Client: The target is a bacterial DUF3024 domain-containing protein: MALSEFERKRVEKVMEAFMERRRPPAHVRDRLDFVWRLEGQSVSLYEVRPLMDDASRIVENPVFKATFVRKSGRWKLYWQRADLKWHGYDPHPELASLEDVLQVVEKDEYACFFG

The starting nanobody is: QVQLVESGGGLVQAGGSLRLSCGASGTISDLFSIGWYRQASGKQRELVASIIVGWYRRYADSVKGRFTISRDNAKNTVYLQMNSLKPEDTAVYYCKALRITPEDDYEYWGQGTQVTVSS

The predicted pose of the binder on its target:
């Protein structure tokens, strides 16, 4: 069920490259940042920012979750809807690589992942 | 210093489209955000769409799926493509930019452009 050490290092390399490319500059991170996590076979990304009406409260809002499916070697892509539940991303429910997942998420063609 | 000039507003029938342009005098690639706010008569100014840290796009719920924000760094211009316009979209549309430095925040506003959507 869990990723192998090699698989984990591949995930880390891909996500670190994404962060290097997309993370806001250090001096604005108290206004907007991103964090990612690897839990079991799932990689998730969160937007980190203060609440609009209470800047002392920092919240993490889900952007996406991608779950590695060992049987197929592919990644299932999820997004969180207004019901606060994870739903499959119907235009691309499964992708061949984590890099492909990130490309779909960054494009955000239907405004599902970002705002 | 950044100066912002909006253009492209006008009168359009419901269901129609308009494209707003915001030309900037100065580099926009290092702005924390640049985007569009609107103010209908008698209402508070509200966010419509914004590009944050150069790539992260946010939209008001009322315009998602109908409006698209984009930018052309070579022309120092941000666009708002407005499709499927409704009378409720009638407002003065303002371009706004925010620069955050380690020392200070700097807000920049354009003069506004009127968009009127008739039934």
């Amino acid at each position: 069920m869990a990723l192998s050490e090699f698989e984990r290092k591949r995930v880390e390399k891909v996500m670190e490259a994404f962060m290097e490319r997309r993370r806001p500059p250090a001096h604005v991170r108290d206004r907007l940042d991103f964090v990612w996590r690897l839990e079991g076979q799932s990689v998730s990304l969160y937007e980190v920012r203060p609440l609009m009406d209470d800047a002392s409260r920092i919240v993490e809002n889900p952007v996406f979750k991608a779950t590695f499916v060992r049987k197929s070697g592919r990644w299932k892509l999820y997004w969180q809807r207004a019901d606060l539940k994870w739903h499959g991303y119907d235009p691309h429910p499964e992708l061949a690589s984590l890099e492909d997942v990130l490309q779909v998420v960054e494009k955000d063609e239907y405004a599902c992942f970002f705002g | 210093q950044v100066q912002l000039v909006e253009s492209g507003g006008g009168l359009v029938q419901a269901g129609g489209s308009l494209r707003l342009s915001c030309g900037a005098s100065g580099t926009i690639s290092d702005l924390f955000s640049i985007g569009w706010y609107r103010q209908a008569s008698g209402k508070q100014r509200e966010l419509v769409a914004s590009i944050i840290v150069g790539w992260y796009r946010r939209y008001a719920d009322s315009v998602k799926g109908r409006f698209t924000i984009s930018r052309d760094n070579a022309k120092n211009t941000v666009y708002l493509q407005m499709n499927s316009l409704k009378p409720e979209d009638t407002a003065v549309y303002y371009c706004k930019a925010l620069r955050i430095t380690p020392e200070d925040d700097y807000e920049y506003w354009g003069q506004g452009t009127q968009v009127t959507v008739s039934s």

Consultant: Every structure and effect on binding discussed here comes from computed predictions, not laboratory measurements.

Client: Numbering sequentially along each chain, the first design makes the nanobody edits F32->L, R58->E and I100->W. F32 in CDR1 rests on target V28, R31 and L32, and R58 in CDR2 sits near the like-charged target R49. I100 in CDR3 lies against target V28 and R31, its backbone hydrogen-bonded to H27. What happens?

Consultant: The modelled interaction gets much weaker, with no reliable placement of the nanobody. Tryptophan may crowd the target helix, but the edits' effects cannot be separated.

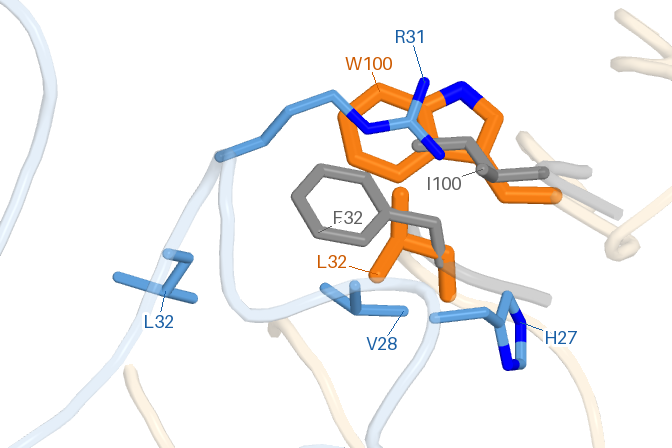
I100->W and F32->L near target H27, V28, R31 and L32, with old side chains gray, new ones orange and target residues blue. Only one of the repeated predictions is pictured each time, with dashes for its possible hydrogen bonds; the description keeps to bonds found in a majority of the models.

Client: What about R58->K alone, beside target R49?

Consultant: Predicted binding is essentially unchanged. Lysine keeps the positive charge near R49, so any repulsion presumably persists. Nanobody V53 gains contact with target L32, but the starting nanobody remains the parent sequence.

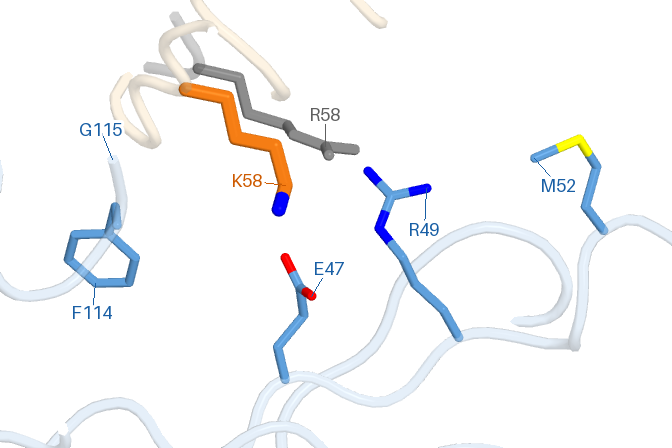
R58->K with target E47, R49, F114 and G115.

Client: And I100->P, where the backbone bonds to target H27?

Consultant: That is predicted to impair binding severely, leaving no dependable pose. Proline lacks an amide hydrogen and restricts the backbone, which could disrupt that bond or the loop's shape.

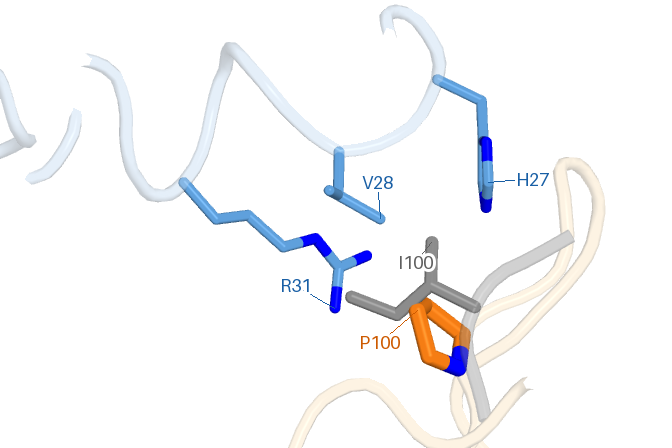
I100->P with target H27, V28 and R31.

Client: D105 in CDR3 forms a salt bridge with target R31. How does D105->S fare?

Consultant: The modelled interaction gets stronger, and this becomes the parent sequence. Serine makes no lasting target contact. Nanobody Y56 now meets target G115 and hydrogen-bonds to its backbone, while framework K64 loses its bond there and F32 leaves target L32. The contacts don't clearly explain the gain, but the salt bridge appears dispensable.

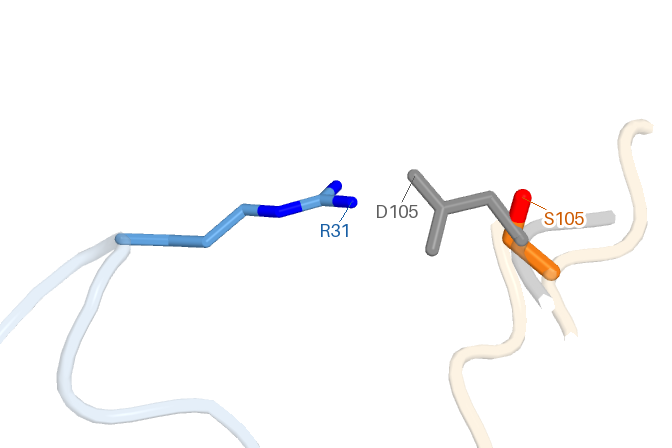
D105->S with target R31.

Client: Y59 in CDR2 leans on target A111. What does Y59->S do?

Consultant: The modelled interaction gets far weaker. Serine only grazes target G115, and nanobody K64 replaces Y56 against that glycine. A short side chain probably cannot cover A111 as the ring does.

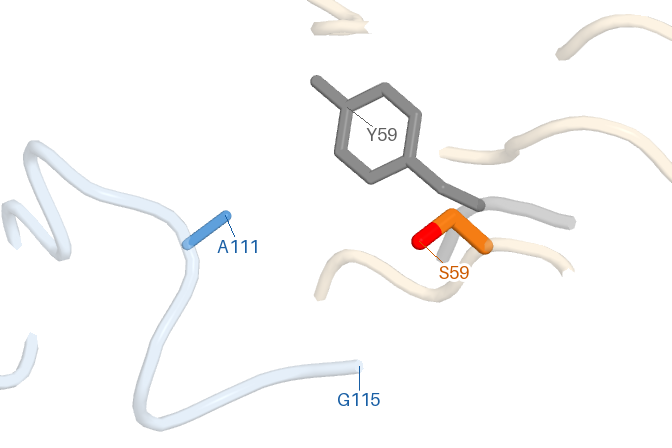
Y59->S with target A111 and G115.

Client: Nearby R57 just brushes target F114 and G115. What of R57->L?

Consultant: It is predicted to impair binding. Leucine makes the same faint contacts, and nanobody K64 regains its bond to target G115, so the contacts offer little explanation. This position may prefer a polar side chain.

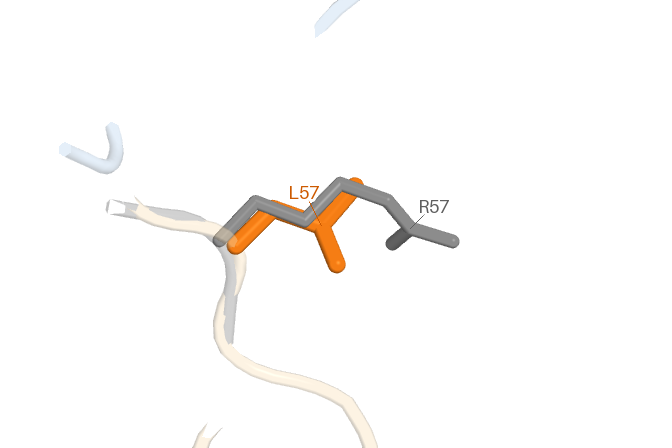
R57->L, with no target residue close enough to be drawn.

Client: Suppose the tyrosine against target A111 becomes another ring, with Y59->H?

Consultant: The modelled interaction gets weaker, though less so than with serine. Histidine loses A111 and only skims target G115. Its smaller, more polar ring seems an incomplete substitute.

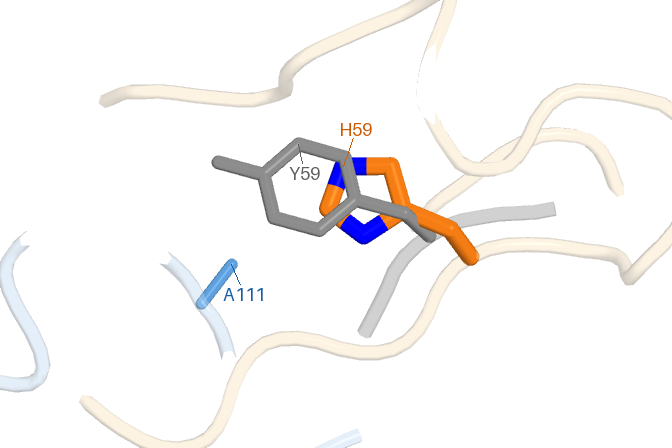
Y59->H with target A111.

Client: How about I100->V, trimming the side chain against target V28 and R31?

Consultant: Predicted binding holds about level, and the parent sequence stays. Valine keeps both contacts and the backbone bond to target H27, suggesting that a smaller branched hydrophobic residue is enough.

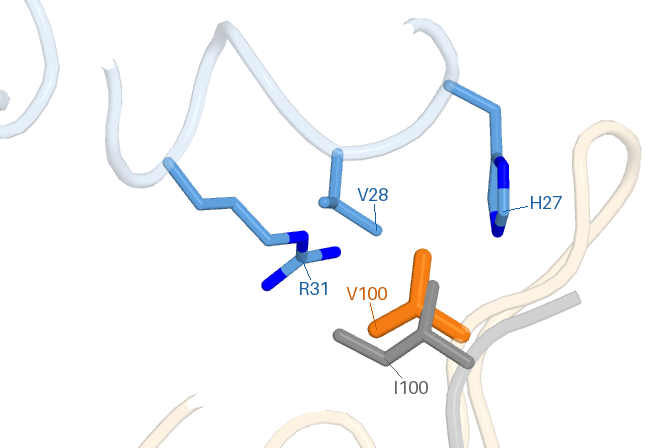
I100->V with target H27, V28 and R31.

Client: Another design combines R57->K, Y59->N and I100->Y. The old residues lie lightly against target F114 and G115, on A111, and along H27, V28 and R31, respectively. What is the result?

Consultant: Together they are predicted to impair binding greatly. K57 just reaches target F114, N59 has no stable contact, and Y100 keeps H27 and R31 but loses V28. Nanobody F32 and V53 gain target L32, while Y56 loses G115. Removing Y59 is a plausible contributor, given the single edits there, though the blame may be shared.

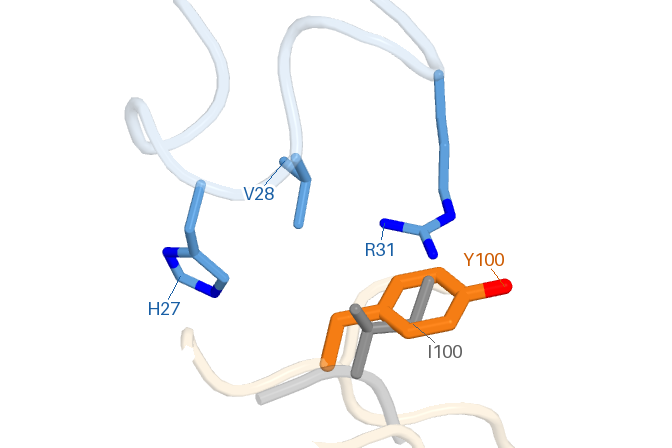
I100->Y with target H27, V28 and R31.

Client: Y56 in CDR2 nestles among target L32, F34, E47, F114 and G115, hydrogen-bonding to E47 and the G115 backbone. What follows from Y56->Q?

Consultant: The modelled interaction gets drastically weaker, and no trustworthy pose emerges. Glutamine can hydrogen-bond, but it probably cannot replace a broad aromatic face against these largely hydrophobic neighbours.

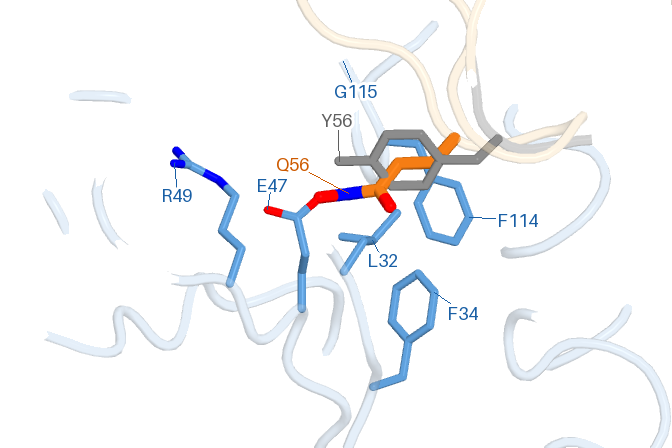
Y56->Q with target L32, F34, E47, F114 and G115.

Client: F32 currently touches target V28 and R31. What about F32->A?

Consultant: It is predicted to impair binding heavily, again without a credible placement. A methyl group is probably too short to reach V28 or support CDR1.

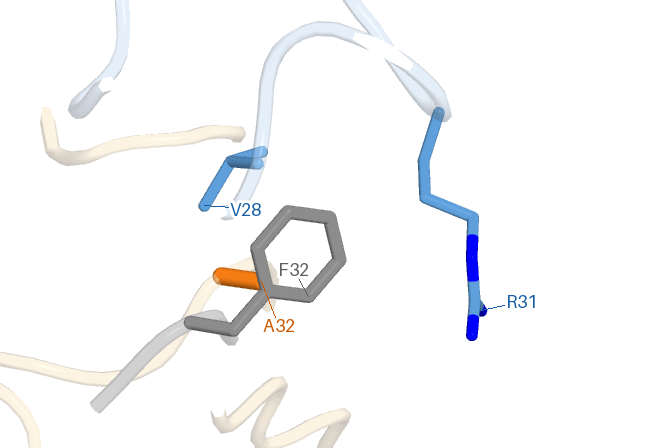
F32->A with target V28 and R31.

Client: Take V53->L, R58->K and S105->D together. V53 in CDR2 contacts target P24, R58 is near target R49, and S105 has no regular partner. How does that compare?

Consultant: The combination is predicted to improve binding and becomes the parent sequence. L53 spans target P24 and L32. K58, still near R49, forms a salt bridge with target E47 and a hydrogen bond to the F114 backbone, while D105 recovers its salt bridge with R31.

Elsewhere, nanobody Y59 bonds backbone to backbone with target G115, W55 gains target E106 but loses its bond to R22, F32 trades target R31 for L32, and Y56 sits less snugly on E47. This design differs from the earlier R58->K design only by V53->L, so leucine's longer hydrophobic reach probably matters, at least alongside K58.

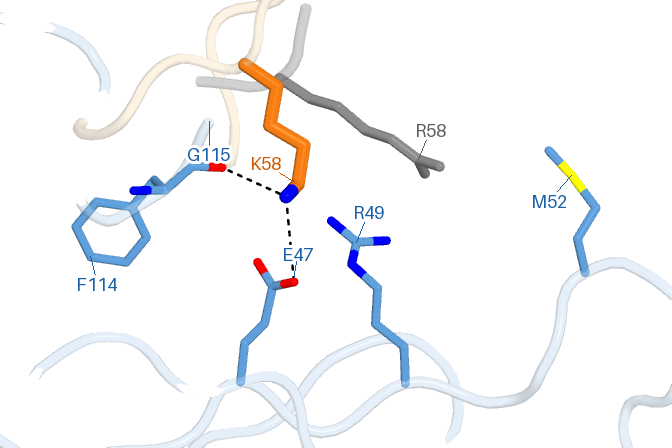
R58->K with target E47, R49, F114 and G115.

Client: With F32 now against target V28 and L32, what does F32->V do?

Consultant: The modelled interaction gets stronger, so the edit joins the parent sequence. Valine keeps only V28. Nanobody W55 regains its hydrogen bond to the target R22 backbone, and Y56 loses target L32. Valine may offer the bulk that alanine lacks while letting CDR2 settle, although alanine is modelled in a different parent sequence.

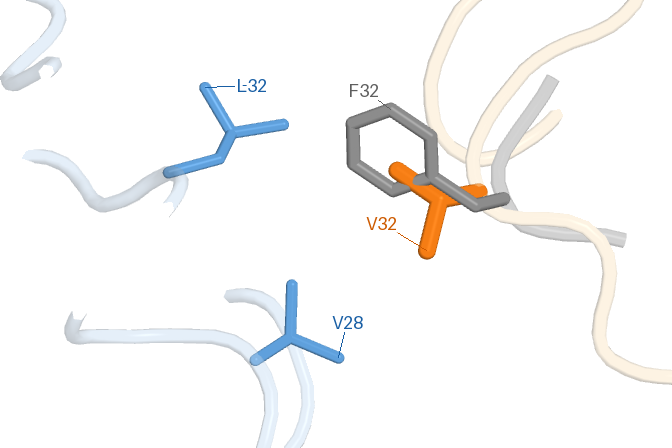
F32->V with target V28 and L32.

Client: R57 now hydrogen-bonds to the backbone of target K107. And R57->N?

Consultant: Predicted binding hardly moves, and the parent sequence keeps arginine. Asparagine only skirts target D108, F114 and G115, while nanobody Y59 adds contact with G115. The K107 bond seems optional, and the contrast with leucine fits a preference for polarity.

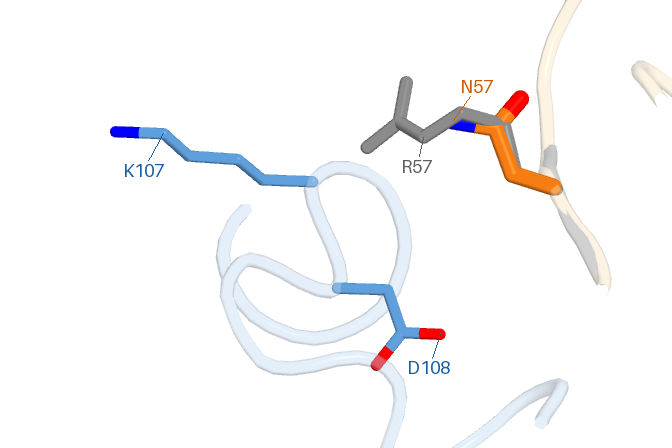
R57->N with target K107 and D108.

Client: Consider V32->P, L53->E and Y59->E. V32 meets target V28, L53 covers target P24 and L32, and Y59 touches target A111 and bonds to G115. What is the outcome?

Consultant: The modelled interaction gets much weaker, and the nanobody's position becomes uncertain. Glutamates put charge against nonpolar surfaces, and proline may distort CDR1, but no one edit can be singled out.

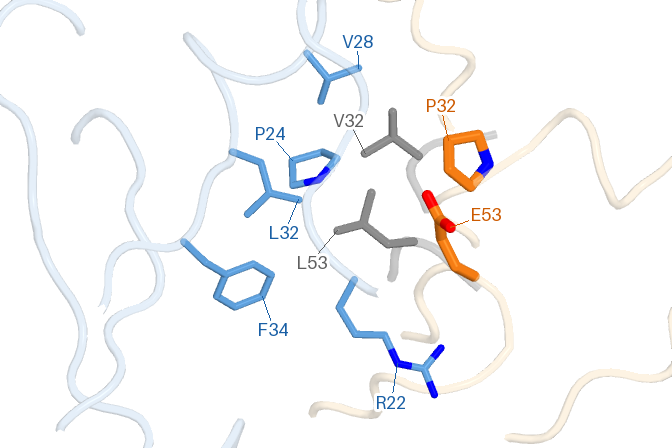
L53->E and V32->P laid onto the parent sequence's pose, with target P24, V28, L32 and F34.

Client: Y56 lies against target F34, E47 and F114 and hydrogen-bonds to E47. What about Y56->H?

Consultant: It is predicted to impair binding sharply. Histidine retains only F114. Nanobody W55 also loses target F18 and its bond to R22, and K58 loses its salt bridge with E47. As with glutamine, the inference is that tyrosine's large ring and hydroxyl suit this site, apparently steadying its neighbours too.

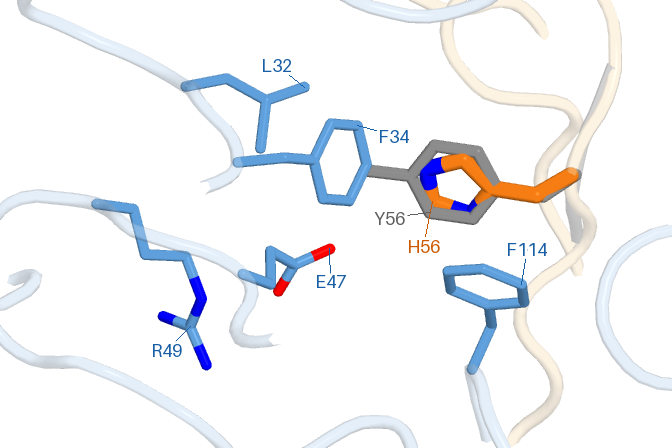
Y56->H with target F34, E47 and F114.

Client: Which design comes out best overall?

Consultant: The one carrying F32->V, V53->L and R58->K, with D105 restored. Its modelled interaction is far stronger than the starting nanobody's, and its interface is confidently predicted.

Its sequence is: QVQLVESGGGLVQAGGSLRLSCGASGTISDLVSIGWYRQASGKQRELVASIILGWYRKYADSVKGRFTISRDNAKNTVYLQMNSLKPEDTAVYYCKALRITPEDDYEYWGQGTQVTVSS

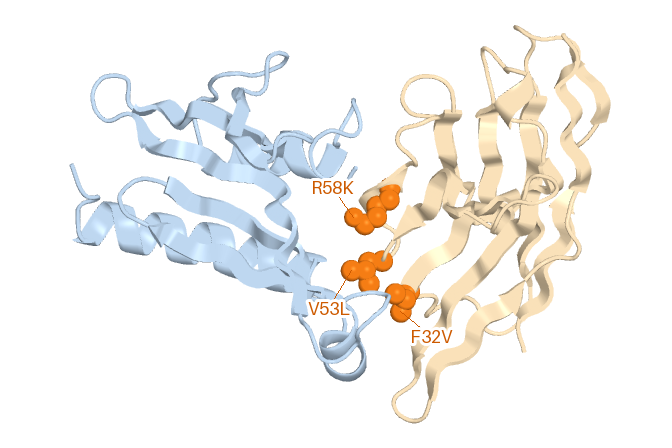
The whole final complex, with the target pale blue, the nanobody pale orange and side chains that differ from the start as orange spheres.

Client: What does this target want from a binder?

Consultant: The predictions favor an aromatic CDR2 core: Y56 against target F34, E47 and F114, and Y59 against A111. W55 lies among target F18, R22, F34, E106 and F114, though no edit probes it. Around that core, they favor moderate hydrophobic side chains: valine at nanobody position 32 for target V28, leucine at 53 for target P24 and L32, and isoleucine or valine at 100, with its backbone bonded to target H27.

In the best model, nanobody K58 pairs with target E47. Position 57 tolerates arginine or asparagine, and the D105 salt bridge appears optional. The predictions argue against smaller polar replacements for either tyrosine, alanine at 32, leucine at 57 and proline at 100. Large aromatics at 100 and glutamates in CDR2 are also suspect, but appear only alongside other edits.